Scientist: The target is a HEAT repeat domain-containing protein from Actinomycetes: MASKFERAMRLMRKHDPQLQEDGYHLLLPHAAEHLPELIDAYEAETEDPGLKGWLLELIEVARAEDS

The starting antibody Fv, with heavy (HC) and light (LC) chains each numbered sequentially, is: VH: QVQLPESGPRLVKPSETLSLTCSVSGESITNRYFYWTWIRQHPGKGLEWIGNIFSARFPYYSPSLKTRLTISIDTSKNQFYLRLNSATAADTAVYYCARVRRPGFVGGGLPDGIDVWGQGTTVTVSS VL: DIVMTQSPLSLPVTPGEPASISCRSSQSLVDFNDDIRLDWYLQKPGQSPQLLIYLASNRYSGVPDRFSGSGSGTYFTLKISRVEAEDVGVYYCMQTGRMPRTFGQGTKVEIK

Backbone model:
């Protein structure tokens, strides 16, 4: 069964601003538990600045929740 | 409580830039469950969605306006903005700023949609 | 863009009687999560619009239970079981399934 991270990334890797937004909101409540995967995906993403921006938003959420 | 007053010039000359400010009070513009949107209503007509912004990174514009349109945020002032370049008489309308709630997919049945609207400001584009 | 088409555009009503407004979308509004991305708004005379129904069928907080929404992927209905004088205004459907967001043309409800 695909994880919530994997499900969200399938949406966010589409060239559709609505689906990227949907993926963000799917993963938003779970950002802290996926921080390592988020950082890895952020650093690996070199071609889609929109996706890289959404990943940075999720990383910021995850880091705020850790404090 | 949450209020979204619009402000800016009410008369704009053709070819000039239409600029509006929405001042958000009663909550932080950086809340991750809210988007900030502009909607307009032409005289005697219906509602037209102009665009929205989520944080400073994600503006989205109506395709019909995107070549002239900028929506931006200033988090230090708790405000967001509309700039529409090269105004014409067709841009005469009441302009609303509004808040969109997106609660995520964790709990079904939570409110979703444009749940707070400003009072609206009339902008006339005329020589 | 998804085209939203409302019917009727004008709806004179008698207080106490039911009213029904329909909205059609040019594409399905069912999202990846099986939610129907359709809202209803009311703009009372001289006021800003207000949210009535979200995700096709959910009443927003404080909305009376005489309002109900229903629909399928491309056809949606707003019903008022017994119209009251305060229900006059223009009703809009709006889709949130795709960017850009689009409204229907509006349905003006007025007392005859």
């Amino acid at each position: 069964m695909a994880s919530k991270f994997e499900r969200a990334m399938r949406l966010m890797r589409k060239h559709d601003p609505q689906l990227q937004e949907d993926g963000y909101h799917l993963l938003l409540p779970h950002a802290a538990e996926h921080l390592p995967e988020l950082i890895d995906a952020y650093e690996a993403e070199t071609e889609d600045p929109g996706l890289k921006g959404w990943l940075l938003e999720l990383i910021e959420v995850a880091r705020a929740e850790d404090s | 409580q949450v209020q979204l007053p619009e402000s800016g010039p009410r008369l704009v000359k053709p070819s000039e830039t239409l600029s509006l400010t929405c001042s958000v009070s009663g909550e932080s513009i950086t809340n991750r469950y809210f988007y900030w949107t502009w909607i307009r209503q032409h005289p005697g007509k219906g509602l037209e969605w102009i665009g929205n912004i989520f944080s400073a990174r994600f503006p989205y514009y109506s395709p019909s306006l995107k070549t002239r349109l900028t929506i931006s945020i200033d988090t230090s002032k708790n405000q967001f903005y509309l700039r529409l370049n090269s105004a014409t008489a067709a841009d005469t309308a009441v302009y609303y700023c509004a808040r969109v709630r997106r609660p995520g997919f964790v709990g079904g049945g939570l409110p979703d949609g444009i749940d707070v609207w400003g009072q609206g400001t009339t902008v006339t584009v005329s020589s | 863009d998804i085209v939203m088409t409302q019917s009727p555009l004008s709806l004179p009503v008698t207080p106490g009687e039911p009213a029904s407004i329909s909205c059609r979308s040019s594409q399905s509004l069912v999202d990846f999560n099986d939610d129907i991305r359709l809202d209803w708004y009311l703009q009372k005379p001289g006021q800003s619009p207000q949210l009535l129904i979200y995700l096709a069928s959910n009443r927003y907080s404080g909305v009376p239970d005489r309002f109900s929404g229903s629909g399928s992927g491309t056809y949606f209905t707003l019903k008022i079981s017994r119209v009251e004088a305060e229900d006059v205004g223009v009703y809009y459907c709006m889709q949130t399934g795709r960017m850009p967001r689009t409204f229907g043309q509006g349905t003006k409800v007025e007392i005859k």

Colleague: All structures and binding effects here are computed, and would take experiments to confirm.

Scientist: What does HC Y35F do?

Colleague: The tyrosine lies against target E21 and H25 and hydrogen-bonds to both. With phenylalanine, the design is far less likely to bind, by the model. No reliable binding arrangement emerges. The ring may need its hydroxyl to sit comfortably beside these polar residues.

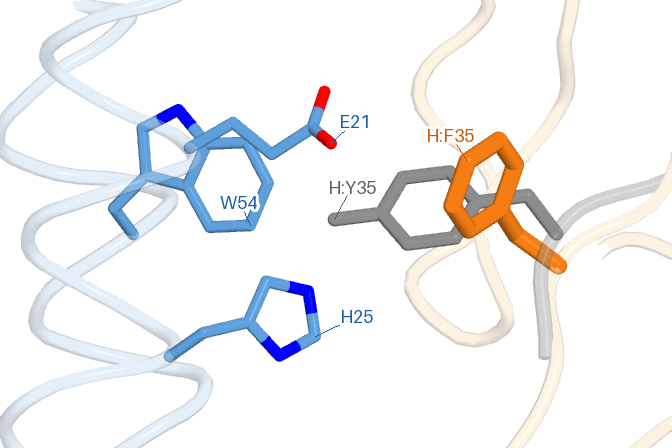
HC Y35F overlaid on the parent's pose, with the old side chain gray, the new one orange, and target E21, H25 and W54 blue. The close-ups each come from a single predicted structure, whose polar contacts are dashed; the description keeps to bonds found in a majority of the models.

Scientist: And HC A56S, in CDR-H2?

Colleague: The alanine has no consistent target contact. Serine is expected to hurt badly, leaving the antibody's placement uncertain. The contacts don't explain why.

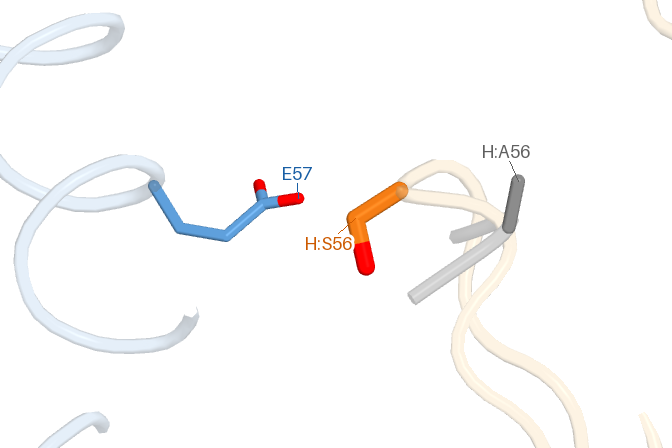
HC A56S overlaid on the parent's pose, with target E57.

Scientist: What about LC N33E?

Colleague: This CDR-L1 asparagine doesn't steadily engage the target either. Glutamate is predicted to weaken binding sharply in this parent. The complex is too uncertain to suggest a cause.

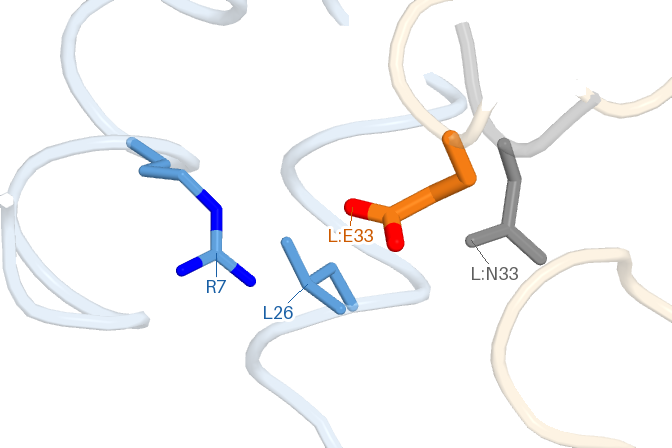
LC N33E with target R7 and L26.

Scientist: How does HC V100L fare?

Colleague: The valine sits in CDR-H3, off the target, and predicted binding hardly changes. Leucine stays clear too. Elsewhere, HC R32 gains salt bridges to target E57 and E60, while LC R101 loses its hydrogen bond to target Q18. Such shifts may cancel, and the parent stays.

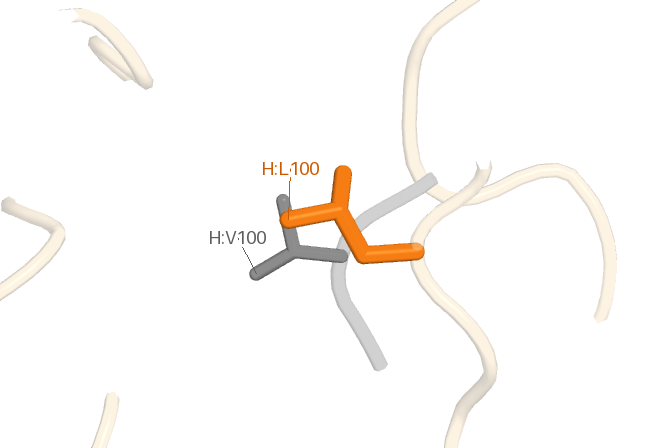
The HC V100L substitution.

Scientist: Suppose HC R32I, Y60E and G104T come together?

Colleague: HC R32 rests against target L28 and V61, HC Y60 against target P17, and HC G104 grazes target H25. The combination is expected to hurt greatly, and yields no dependable complex. Lost packing or a stiffer CDR-H3 could contribute, but no single substitution can be blamed.

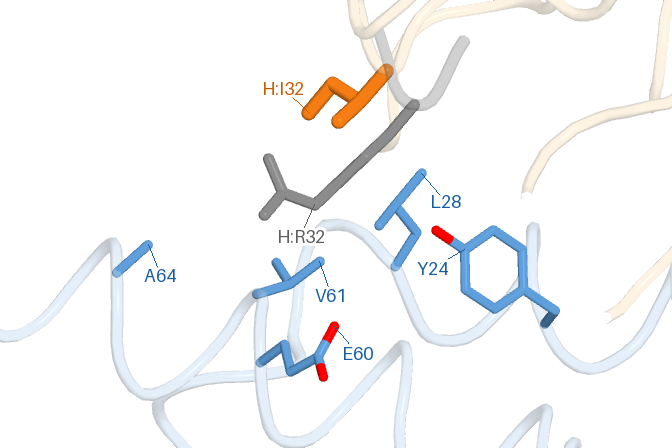
HC R32I overlaid on the parent's pose, with target Y24, L28, E60, V61 and A64.

Scientist: What happens with HC F58W?

Colleague: This CDR-H2 phenylalanine covers G53, W54 and E57 on a target helix. By the model, tryptophan makes binding much less likely. Its position is unresolved, but the larger ring may not fit so close to the helix.

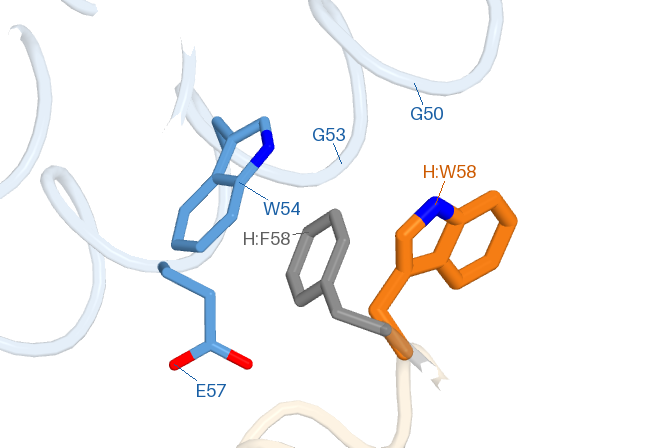
HC F58W overlaid on the parent's pose, with target G50, G53, W54 and E57.

Scientist: And HC R101N?

Colleague: That CDR-H3 arginine makes no lasting target contact. The substitution is predicted to strengthen binding, and this design becomes the parent. Asparagine makes none either, so the effect is presumably indirect, perhaps through loop shape.

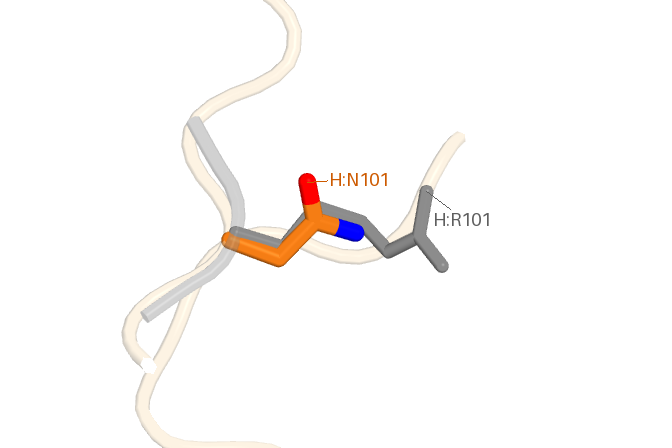
The HC R101N substitution.

Scientist: What of HC S55A and P59A with LC D34G?

Colleague: Only the serine engages the target, hydrogen-bonding to E57. The design is about as likely to bind, by the model, and isn't kept. HC A55 just brushes target E57 and CDR-H3 loses some packing, possibly offset by a new salt bridge from LC R37 to target D22.

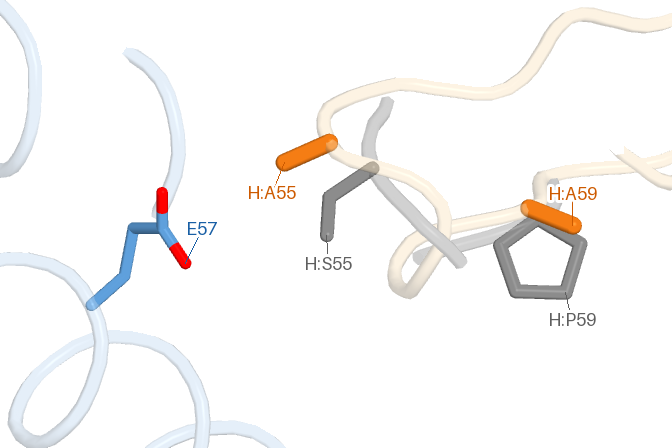
HC S55A and P59A with target E57.

Scientist: How about LC M99Y, in CDR-L3?

Colleague: In the parent, methionine skims target P17, Q18 and E21. Tyrosine is expected to help, and is carried forward. It packs against all three and hydrogen-bonds to target E21. The ring probably fills the space better, while its hydroxyl suits the carboxylate.

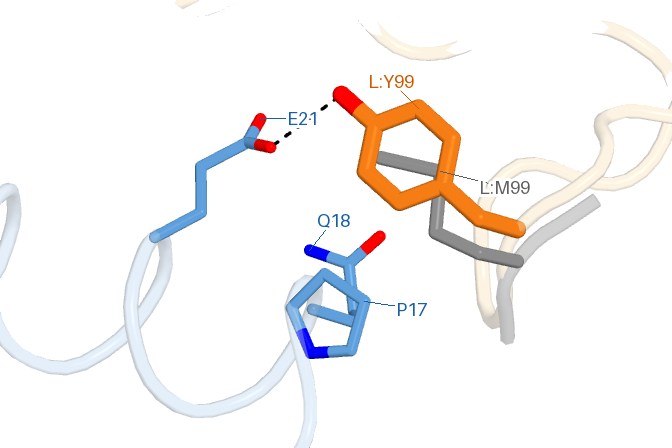
LC M99Y with target P17, Q18 and E21.

Scientist: And nearby, LC G97I?

Colleague: The glycine only just reaches target Q18. Predicted binding is essentially unchanged, so the parent stands. Isoleucine's contact is equally marginal, suggesting its bulk adds little, and LC R101 loses its salt bridge to target E21.

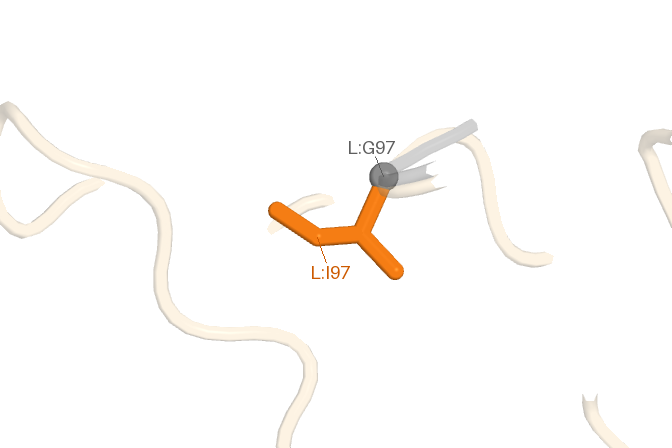
The LC G97I substitution.

Scientist: What does HC P103G do?

Colleague: This CDR-H3 proline has no stable target contact. Glycine is expected to neither help nor hurt, and isn't adopted. It also stays off the target. Salt bridges form elsewhere and some packing shifts, but proline's rigidity seems dispensable.

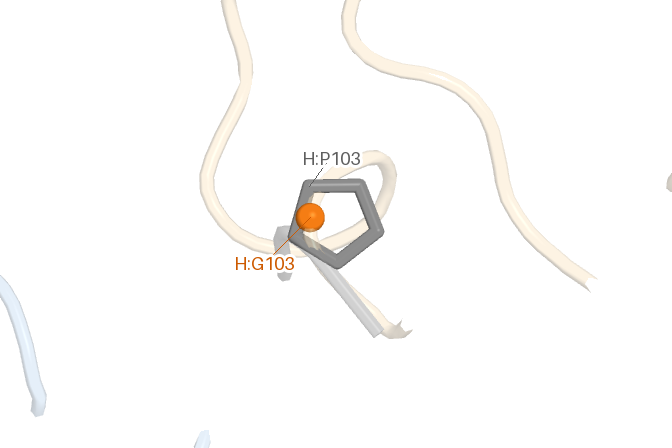
The HC P103G substitution.

Scientist: What if HC Y35L and F58M are combined with LC N33E?

Colleague: HC Y35 hydrogen-bonds to target E21 and H25, HC F58 covers target G53, W54 and E57, and LC N33 has no steady partner. The design is more likely to bind, by the model, and becomes the parent.

Methionine keeps phenylalanine's contacts, leucine grazes target E21, and glutamate grazes target R7. HC R57 adds packing against target G53 and E57, and LC R37 pairs with target D22. These gains may outweigh the lost hydrogen bonds, though no substitution can take individual credit. LC N33E alone is predicted to weaken the starting design's binding sharply, so context apparently matters.

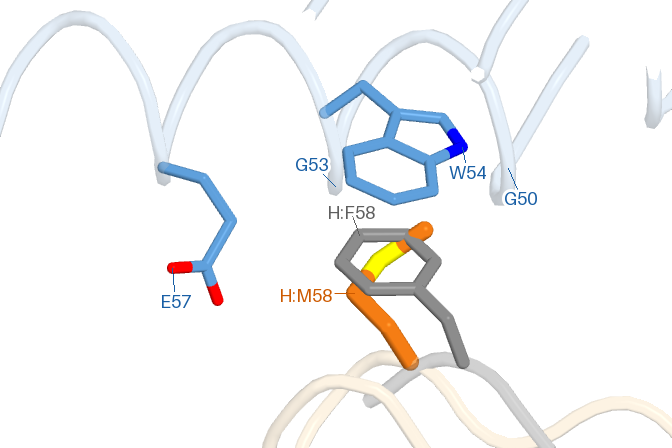
HC F58M with target G50, G53, W54 and E57.

Scientist: And HC F105G?

Colleague: This CDR-H3 ring lies across target D22, H25 and L26. Removing it leaves predicted binding about level, and the parent is retained. Glycine holds no contact, and HC V106 comes away from target P29, so this patch may contribute less than its size suggests.

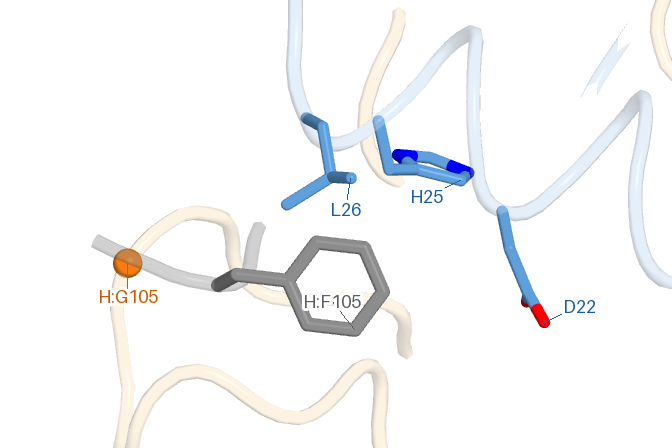
HC F105G with target D22, H25 and L26.

Scientist: How does LC R37Y turn out?

Colleague: This CDR-L1 arginine forms the salt bridge with target D22. Tyrosine is predicted to weaken binding greatly. It finds no steady partner, LC F32 loses its packing against target D22, and LC D31 now sits near that same acid. The arginine probably offsets repulsion between the two aspartates.

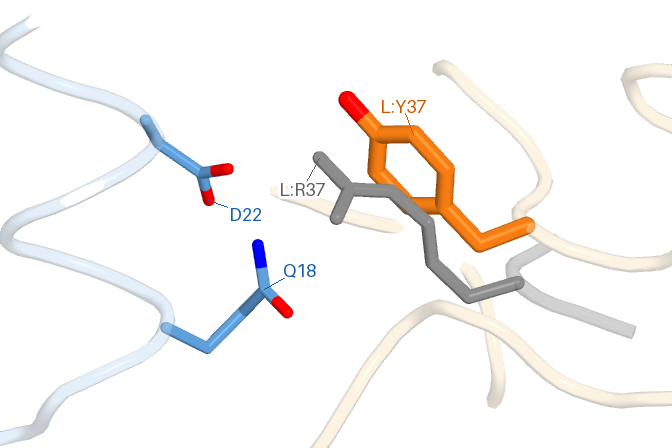
LC R37Y with target Q18 and D22.

Scientist: What about HC L35Q and M58F with LC Y99M?

Colleague: The leucine brushes target E21, the methionine covers target G53, W54 and E57, and the tyrosine holds target P17, Q18 and E21. By the model, this design is far less likely to bind. Glutamine hydrogen-bonds to target E21 and H25, and phenylalanine keeps the helix contacts, but LC M99 retains only target Q18. Losing tyrosine plausibly contributes, given its predicted benefit alone, though the others may matter too.

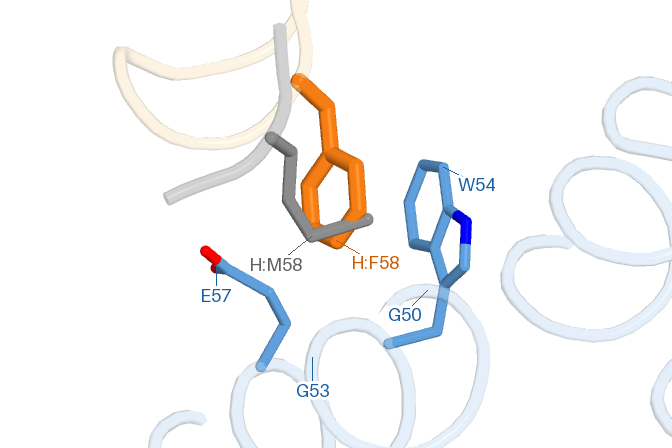
HC M58F with target G50, G53, W54 and E57.

Scientist: And HC R32Y, S55E and M58L together?

Colleague: The arginine rests on target L28 and V61, the serine hydrogen-bonds to target E57, and the methionine spans target G53, W54 and E57. The set is expected to hurt severely. Tyrosine preserves the packing and adds a hydrogen bond to target E65, but glutamate presses against target E57, and leucine keeps only target W54. Charge repulsion and reduced packing are both plausible causes.

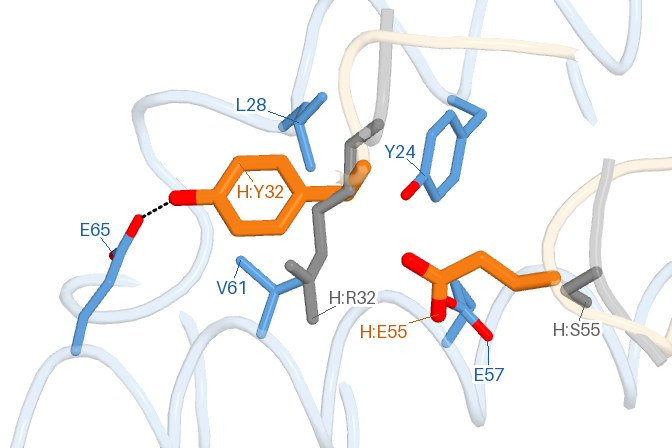
HC R32Y and S55E with target Y24, L28, E57, V61 and E65.

Scientist: What does HC R57G do?

Colleague: This CDR-H2 arginine runs along target G53, L56 and E57, forming salt bridges with target E57 and E60. Glycine is predicted to weaken binding. It makes no stable contact, and the links from HC S55 to target E57 and LC R37 to target D22 disappear. The acidic patch likely favors a long, positive side chain.

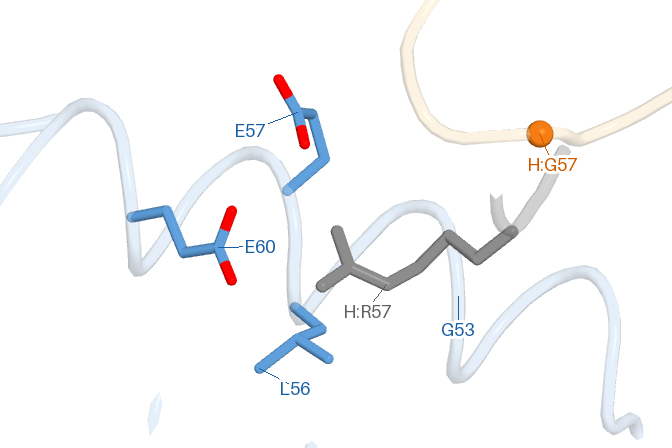
HC R57G with target G53, L56, E57 and E60.

Scientist: Which design comes out best overall?

Colleague: The one carrying HC Y35L, F58M and R101N with LC N33E and M99Y. By the model, it is far more likely to bind than the starting design, with moderate confidence in its interface.

Its sequence is: VH: QVQLPESGPRLVKPSETLSLTCSVSGESITNRYFLWTWIRQHPGKGLEWIGNIFSARMPYYSPSLKTRLTISIDTSKNQFYLRLNSATAADTAVYYCARVNRPGFVGGGLPDGIDVWGQGTTVTVSS VL: DIVMTQSPLSLPVTPGEPASISCRSSQSLVDFEDDIRLDWYLQKPGQSPQLLIYLASNRYSGVPDRFSGSGSGTYFTLKISRVEAEDVGVYYCMQTGRYPRTFGQGTKVEIK

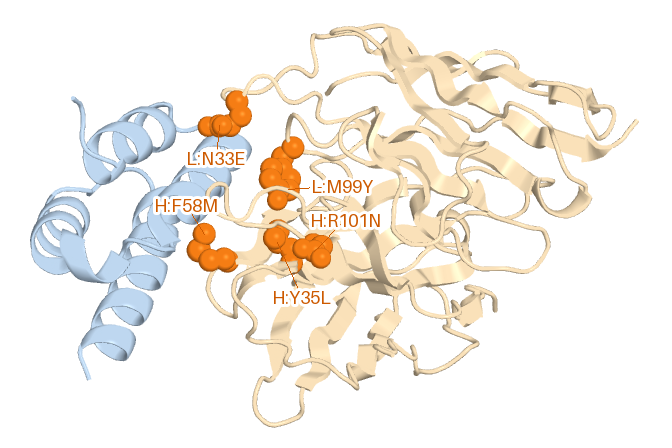
The final complex, with the target pale blue, the binder pale orange, and side chains that differ from the start as orange spheres.

Scientist: So what does this target want from a binder?

Colleague: The predictions favor positive charges facing its acids: HC R57 at target E57 and E60, and LC R37 at target D22. HC R102 and LC R101 also pair with target E21, though neither is varied. They favor tyrosine at LC 99, combining packing with a hydrogen bond, and a neutral asparagine over arginine at HC 101.

Around target W54, the modelled packing comes from aromatic HC F54 and a hydrophobic residue at HC 58. Methionine is favored there in company with HC L35 and LC E33. The ring at HC 105 appears optional.

The predictions argue against removing the arginines at HC 57 or LC 37, and against tryptophan at HC 58, phenylalanine at HC 35 or serine at HC 56. HC 55 is probably best kept small and uncharged, since an acid there faces target E57.